# Substitutions in a minibinder against a bacterial MBL fold metallo-hydrolase

The target was a bacterial MBL fold metallo-hydrolase.

Target sequence: MKNIILMLTSCLATLSAFSQTDYKIENITIKPIEHATFEINWKGKTFLFDPSVPAEKLRDIPPPQLIFITDIHGDHLNLTTLKGLNLDKATIVASQAVADSLPAELLNKTHVLNNGQSIKLADINIEAIPMYNLPESDSAYHVKGRGNGYVLTLDNRRIYISGDTEDTPEMRDLENIWMAFICMNQPYTMSVEQAAEAVLDFRPKIVFPYHYRGQDGKSDVNQFKQLVNQTDSTITVYTHDWYNGQ

Starting binder sequence: MTLDEAYRKFIPVIQEFLEKYPDGDPDDEDSLEALIEFFYENVKDPEDLEELKEFFKDDENAKRLFFFLFI

Predicted complex (target, then binder):
């Protein structure tokens, strides 16, 4: 009984550390947080993506230099969370549609980047990639032009963050992607099959399925990994739990 | 107005609603009624209120706005 309790306590502490697992790959550290919220550390810089969780879950993050917002939906844009961050050194990178929803104190720190535009900030190149549902419709969950996926170039490594999108021509035509974060939450974005087919078109070296909780629960990210790897075993797929067992 | 236009225009209102009603559920009719009433209480522009009254005549529109907090 006493040894079992100690083992369970040690397992819970160990599992808690592994469930908050950081991925250190070369000089880049990926810190998943929840759903579409995550952190990248590189060369002493902190980049934060879609910070939509309560601010207390972000209190241990170093003050970010860049904050990327992909869309206006509440699981990507949360005004209370943004106001709770240390923004002293931060630039928010967002589309015009996202910027239009920001109060003045956040807008002051925002660089607008629309689909197809690029900029260099914090020693990285940033490209805004369209993110949208197929077929295009003004009534779609994600209309073309409203939000951004992003390609970040860290030295010679290109990292793609899809945002909420289907397998658009722009996604399938991406080149030289080293690491990709790819959504698959039905019925709002891609099925695991669509996502796997897109990944097999642009062939990143590393893929993180993320944003995979949909209407009827979580997508089968292990099936996604199987679909990708049965065709291309050189692609590393990290099936991280973005929902802390929930 | 379209769903996209409504959400963009009223992001502060709908996000404040969720903070005050954190257990709100877009599949729950009481939550949808609370959302609609919250809009009427917190949107002050008379033209906006008239547009919202028309927009909310379609019962699905409140649900769709609510879903945009999660998708």
């Amino acid at each position: 009984m006493k040894n079992i309790i100690l083992m369970l306590t040690s397992c819970l502490a160990t599992l808690s550390a592994f469930s908050q697992t950081d991925y250190k790959i070369e000089n880049i550290t990926i810190k998943p947080i929840e759903h579409a919220t995550f952190e990248i550390n590189w060369k002493g810089k902190t980049f934060l993506f879609d910070p939509s969780v309560p601010a207390e879950k972000l209190r241990d993050i170093p003050p970010p230099q860049l904050i990327f917002i992909t869309d206006i939906h509440g699981d990507h844009l949360n005004l209370t969370t943004l106001k709770g961050l240390n923004l002293d050194k931060a630039t928010i990178v967002a589309s015009q549609a996202v910027a239009d929803s920001l109060p003045a104190e956040l807008l002051n720190k925002t660089h607008v980047l629309n689909n197809g535009q690029s900029i260099k900030l914090a020693d990285i190149n940033i490209e805004a990639i369209p993110m949208y549902n197929l077929p295009e419709s003004d009534s779609a969950y994600h209309v073309k032009g409203r939000g951004n996926g992003y390609v970040l170039t860290l030295d010679n490594r290109r990292i793609y963050i899809s945002g909420d999108t289907e397998d658009t021509p722009e996604m399938r035509d991406l080149e030289n992607i080293w690491m990709a974060f790819i959504c698959m939450n039905q019925p709002y974005t891609m099925s695991v099959e669509q996502a796997a087919e897109a990944v097999l078109d642009f062939r990143p070296k590393i893929v993180f399925p993320y944003h995979y909780r949909g209407q009827d629960g979580k997508s089968d990210v292990n099936q996604f990994k199987q679909l990708v790897n049965q065709t291309d075993s050189t692609i590393t797929v990290y099936t991280h739990d973005w929902y802390n067992g929930q | 107005m379209t769903l996209d236009e409504a959400y963009r225009k009223f992001i502060p209102v709908i996000q404040e609603f969720l903070e005050k009603y954190p257990d709100g559920d877009p599949d729950d009719e009481d939550s949808l009624e609370a959302l609609i009433e919250f809009f009427y209480e917190n949107v002050k522009d008379p033209e906006d209120l008239e547009e919202l009254k028309e927009f909310f005549k379609d019962d699905e529109n409140a649900k769709r706005l609510f879903f945009f907090l999660f998708i």

All structures and binding effects described here were computed, not measured.

## Ile11→Asp

The prediction for binder substitution Ile11→Asp was that binding fell sharply. Ile11, in helix 1, had rested against target residues Ile72, Leu79 and Ser101, whereas the aspartate variant could not be placed reliably on the target. A carboxylate probably paid too much to shed its water in this largely nonpolar patch. The starting design was retained.

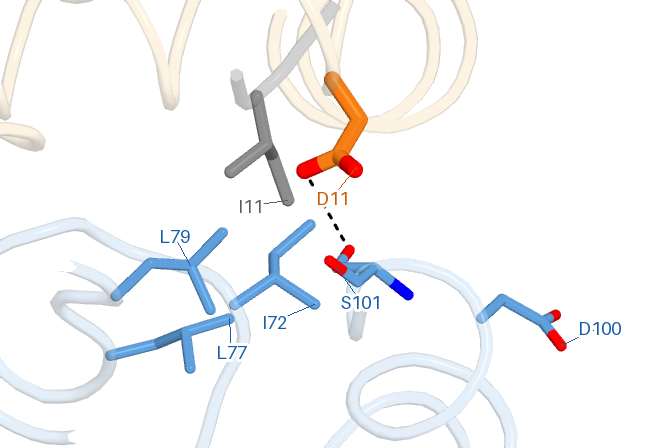
Ile11→Asp, with the old side chain in gray, the new one in orange, and target residues including Ile72, Leu79 and Ser101 in blue. The close-ups each come from a single predicted structure, whose polar contacts are dashed; the text follows the consensus of the predictions, so the two can differ.

## Asp4→Leu

Asp4→Leu, in the binder's first helix, was predicted to strongly disfavor binding. Asp4 had formed a salt bridge with target Arg146, and with leucine no dependable binding arrangement emerged. A hydrocarbon side chain cannot balance arginine's positive charge, which suggested that the ion pair was an important anchor. Asp4 stayed.

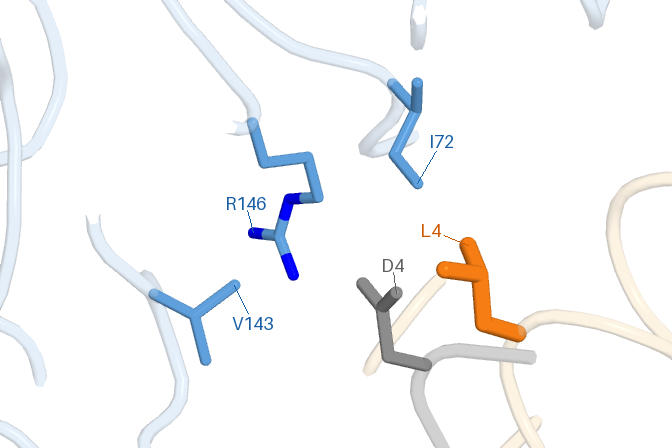
Asp4→Leu beside target Ile72, Val143 and Arg146.

## Leu69→Trp

In the Leu69→Trp variant, the modelled association with the target was weaker than in the best design so far. Leu69, in helix 4, had made a backbone hydrogen bond with target Asp75. Tryptophan preserved it, adding packing and a backbone bond with target Gly74. However, binder Phe68 lost its own bond to Gly74, and the contacts of binder Gln15 and Glu19 shifted. The bulky indole seemed to fit at the expense of other residues, and it was not kept.

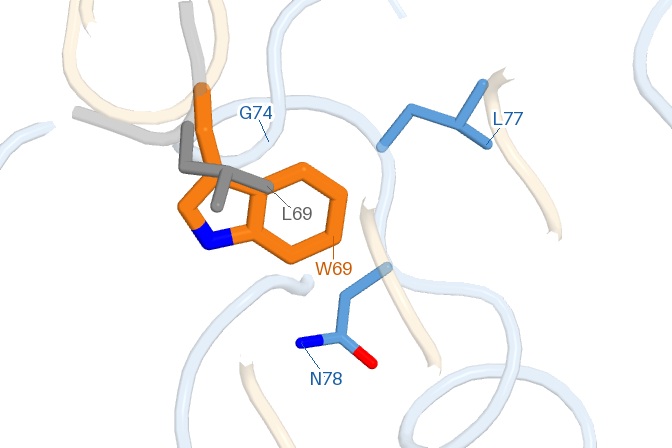
Leu69→Trp beside target Gly74, Leu77 and Asn78.

## Leu18→Lys and Arg64→Lys

In the variant combining Leu18→Lys and Arg64→Lys, predicted recognition of the target improved over the best design so far. Neither position, in helices 1 and 4 respectively, touched the target consistently before or after. The contacts did not explain the gain, and neither substitution could be credited alone. Both were carried forward.

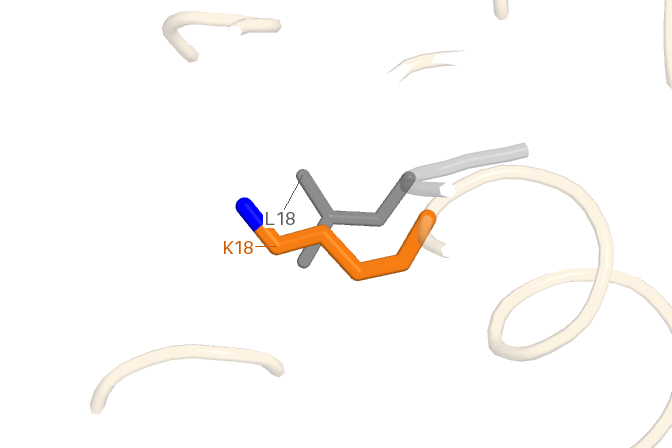
Leu18→Lys, with no target residue near enough to be drawn.

## Phe68→Tyr

Relative to the best design so far, Phe68→Tyr left the computed interaction about as strong as before. Either ring at this helix 4 position lay against target His73, and the backbone bond to target Gly74 persisted, although binder Ile11 lost contact with target Ile72 and Ser101. The added hydroxyl gained no hydrogen bond to the target. Phenylalanine remained.

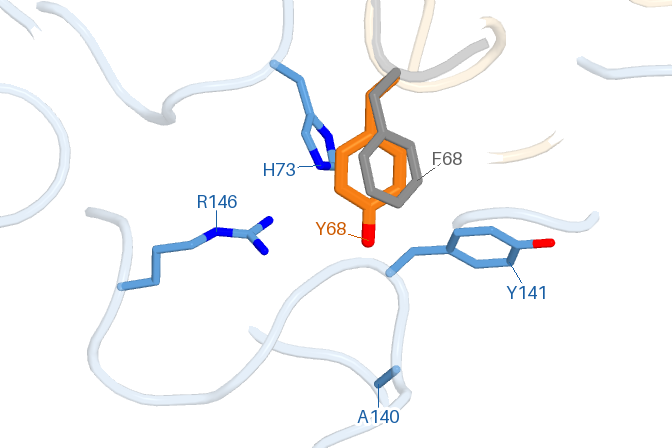
Phe68→Tyr beside target His73, Ala140, Tyr141 and Arg146.

## Ile11→Met and Phe68→Ile

According to the prediction, Ile11→Met with Phe68→Ile made binding much weaker. Met11 still touched target Ser101 but exchanged target Ile72 for Leu77. Ile68 contacted target His73 and Tyr141 but lacked the backbone bond to Gly74. Hydrogen bonds from binder Gln15 to target Leu79 and from binder Leu69 to target Asp75 also disappeared. Both helices may have seated less well, though the effects of the substitutions could not be separated. Neither was kept.

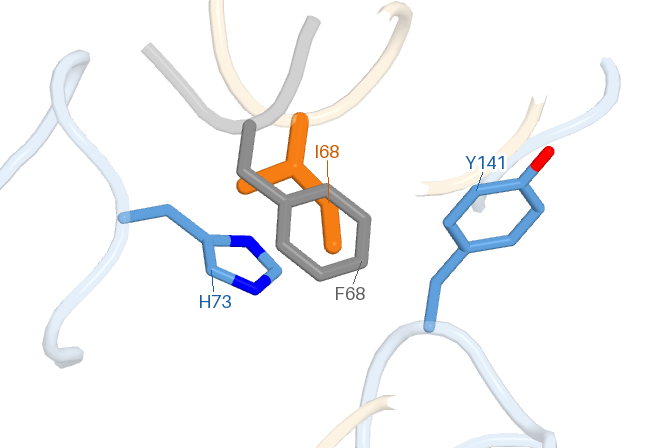
Phe68→Ile beside target His73 and Tyr141.

## Tyr7→Leu

For Tyr7→Leu, the forecast was a steep drop in binding. From helix 1, Tyr7 had packed against target Ile72 and His73 while hydrogen-bonding to the backbone of Ile72 and Gly74. Leucine, shorter and without a hydroxyl, only grazed the target, and binder Leu69 and Ile71 lost contacts too. Tyrosine apparently suited this loop by offering both a broad ring and a polar tip, and it was retained.

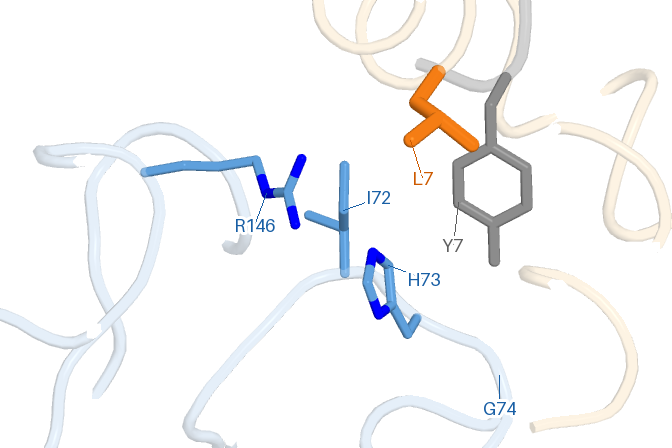
Tyr7→Leu beside target Ile72, His73, Gly74 and Arg146.

## Ile71→His

Ile71→His, at the binder's C-terminus, heavily disfavored binding in the model. Ile71 had nestled among target His73, Tyr141 and Tyr188, with a backbone hydrogen bond to Asp75. Histidine kept only the Tyr188 contact, and binder Leu69 also lost its bond to target Asp75. This aromatic cluster probably accommodated a branched hydrocarbon better than a polar ring. Isoleucine stayed.

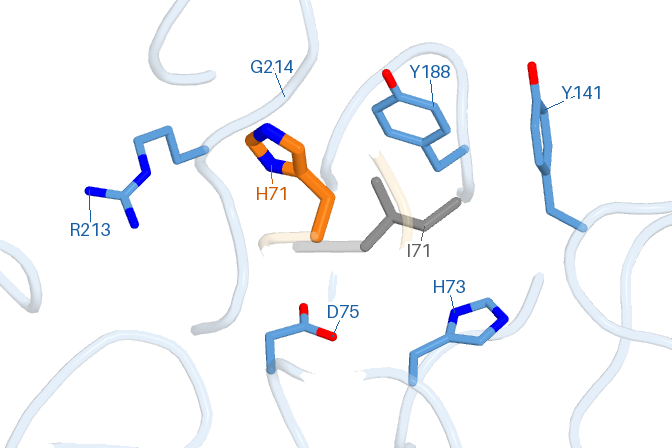
Ile71→His with target residues including His73, Asp75, Tyr141 and Tyr188.

## Leu69→Tyr and Ile71→Thr

With Leu69→Tyr and Ile71→Thr together, the predicted hold on the target was far weaker than in the best design so far. Both original residues had bonded through their backbones to target Asp75, and Ile71 had occupied the aromatic cluster. The variant yielded no trustworthy complex. Extra bulk at position 69, reduced nonpolar surface at 71, or both could have been responsible. The pair was dropped.

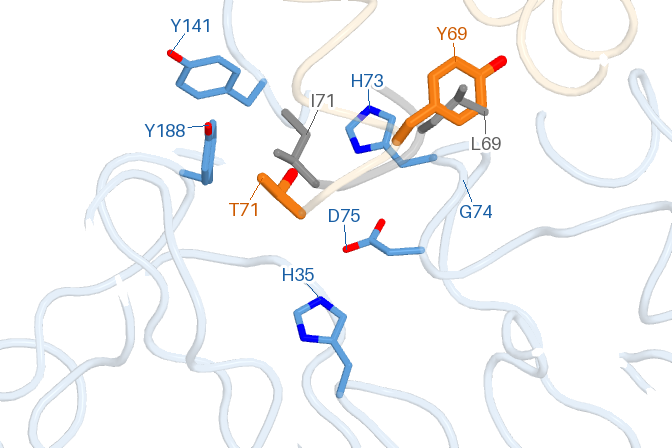
Leu69→Tyr and Ile71→Thr with target residues including His73, Gly74, Asp75 and Tyr188.

## Phe67→Leu

In the Phe67→Leu variant, computed recognition of the target was better than in the best design so far. Phe67, in helix 4, had merely brushed target Tyr188, whereas leucine packed against it. The smaller, more flexible side chain probably matched the tyrosine ring more closely. Leu67 was carried forward.

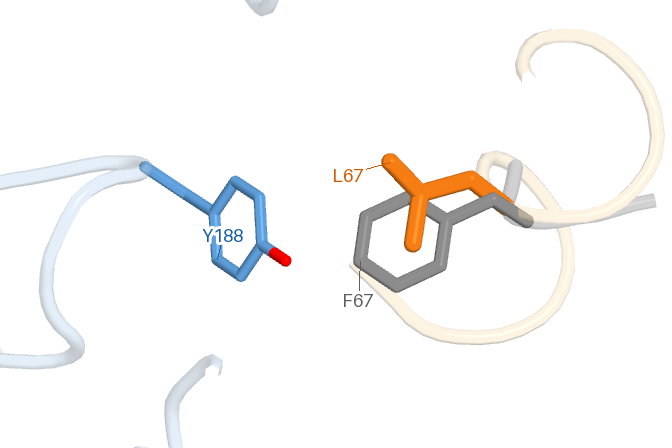
Phe67→Leu beside target Tyr188.

## Leu69→Met

Compared with the best design so far, Leu69→Met strengthened the predicted interaction. Methionine preserved the backbone bond to target Asp75 and added packing against Gly74. Elsewhere, binder Pro12 gained contact with target Leu79, and binder Glu19 a hydrogen bond to target Thr80. Tryptophan had also reached Gly74, but methionine did so without costing binder Phe68 its bond there, perhaps because an unbranched chain needs less room. Met69 was adopted.

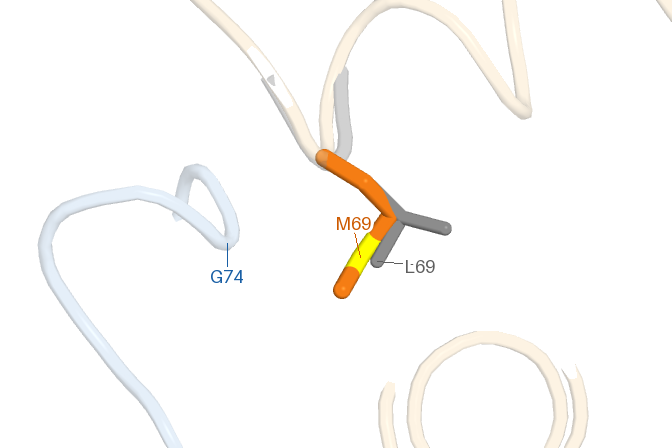
Leu69→Met beside target Gly74.

## Gln15→Asn

On this prediction, Gln15→Asn weakened binding greatly. Gln15, in helix 1, had hydrogen-bonded to the backbone of target Leu77 and Leu79 while lying against Asn78. Asparagine engaged only Leu79. Although some contacts formed elsewhere, binder Tyr7 lost its bond to target Ile72, and binder Met69 its packing with target Gly74. Shorter by a methylene, the side chain probably could not span the same stretch of backbone. Glutamine was kept.

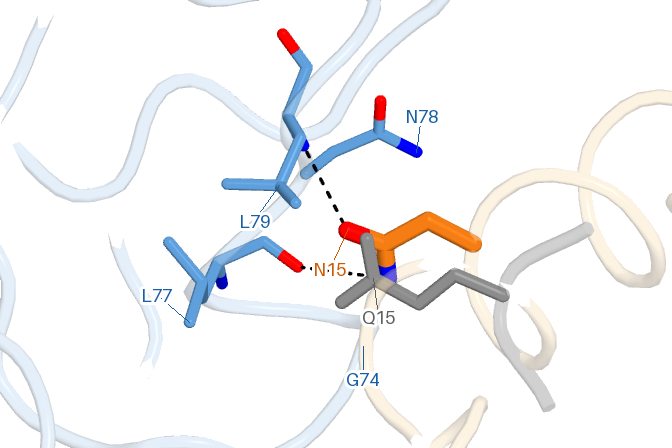
Gln15→Asn beside target Gly74, Leu77, Asn78 and Leu79.

## Phe68→Tyr alongside Leu67 and Met69

The call for Phe68→Tyr, now in a binder carrying Leu67 and Met69, was that predicted binding stayed roughly flat. Packing with target His73 and the backbone bond to Gly74 again survived. The hydroxyl appeared to be tolerated without benefit, and Phe68 remained.

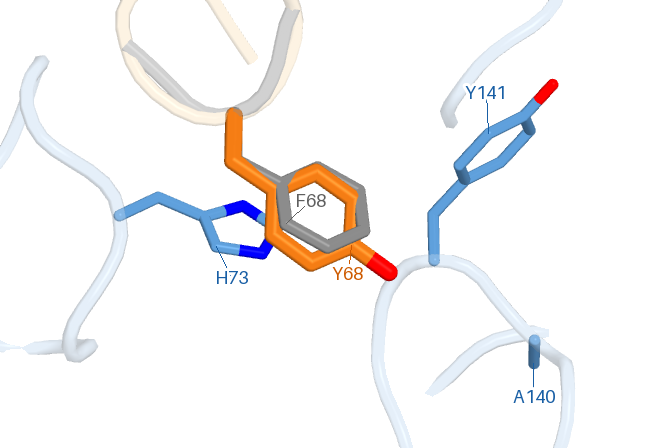
Phe68→Tyr beside target His73, Ala140 and Tyr141.

## Phe70→Ile

Phe70→Ile, in the binder's fourth helix, was computed to disfavor binding. Both side chains made only glancing contact with target His35 and Asp75, so direct contacts did not explain the loss. The effect may have been indirect: the backbone of binder Ile71 switched hydrogen-bond partners from target His142 to Asp75 and His211, and binder Pro12 parted from target Leu79. Phe70 stayed.

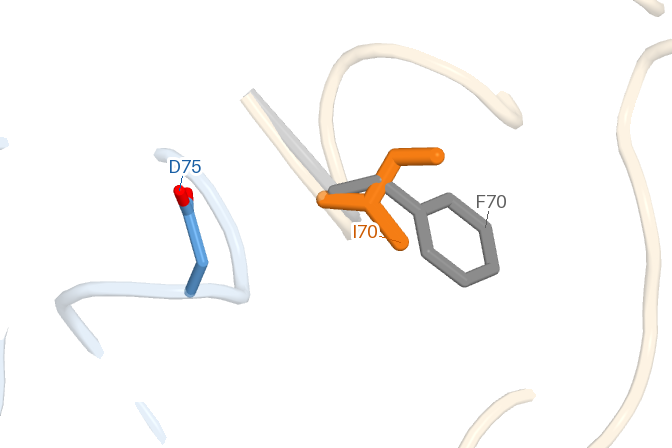
Phe70→Ile beside target Asp75.

## Gln15→Asn and Phe68→Tyr

In the variant pairing Gln15→Asn with Phe68→Tyr, modelled binding was far weaker than in the best design so far. Asn15 again bonded to target Leu79 but missed Leu77 and Asn78. Tyr68 kept phenylalanine's contacts and added target Tyr141. Since Gln15→Asn alone had been very damaging and Phe68→Tyr about neutral, the shortened amide was the likely cause. Neither was adopted.

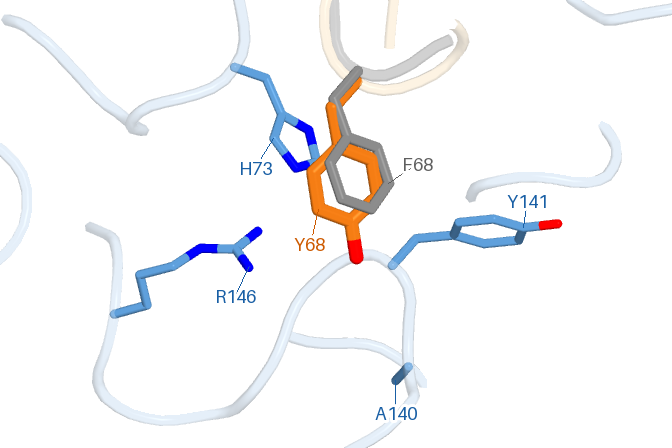
Phe68→Tyr with target His73, Ala140, Tyr141 and Arg146.

## Leu67→Ile

In the Leu67→Ile variant, predicted recognition was poorer than in the best design so far. Both isomers contacted target Tyr188. Binder Ile11 and Gln15 gained packing, but binder Pro12, Met69 and Ile71 lost contacts with target Leu79, Gly74 and His142, respectively. Isoleucine branches next to the backbone, which may have unsettled the end of helix 4. Leucine was retained.

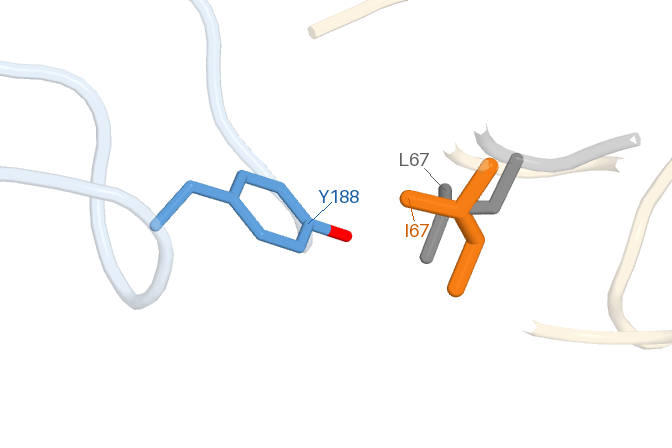
Leu67→Ile beside target Tyr188.

## The final design

The best design overall carried Leu18→Lys, Arg64→Lys, Phe67→Leu and Leu69→Met. It was predicted to bind far better than the starting design, and its interface was modelled with confidence.

Final binder sequence: MTLDEAYRKFIPVIQEFKEKYPDGDPDDEDSLEALIEFFYENVKDPEDLEELKEFFKDDENAKKLFLFMFI

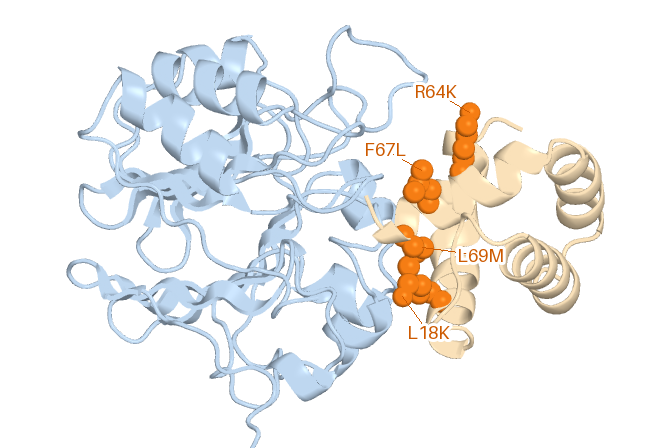
The final complex, with the target in pale blue, the binder in pale orange, and side chains that differ from the start as orange spheres.

## What this target wants from a binder

In binder helix 1, the predictions favored aspartate at position 4 to pair with target Arg146, tyrosine at 7 to engage the target's Ile72–Gly74 loop, and glutamine at 15 to reach the backbone of target Leu77 and Leu79. They preferred isoleucine to aspartate at 11, although its packing varied between models. Binder Arg8, Pro12 and Glu19 also made contacts but were never varied.

At the binder's C-terminal end, they favored leucine at 67 against target Tyr188, phenylalanine or tyrosine at 68 against target His73, flexible methionine at 69 against target Gly74, and nonpolar isoleucine at 71 in the aromatic cluster. Phe70 and the lysine pair at 18 and 64 were preferred without a clear structural reason.

The predictions argued against removing the charge at 4, shortening 7 or 15, placing tryptophan at 69, using isoleucine at 67 or 70, and making 71 polar. New contacts generally did not compensate when existing hydrogen bonds to the target's backbone were lost.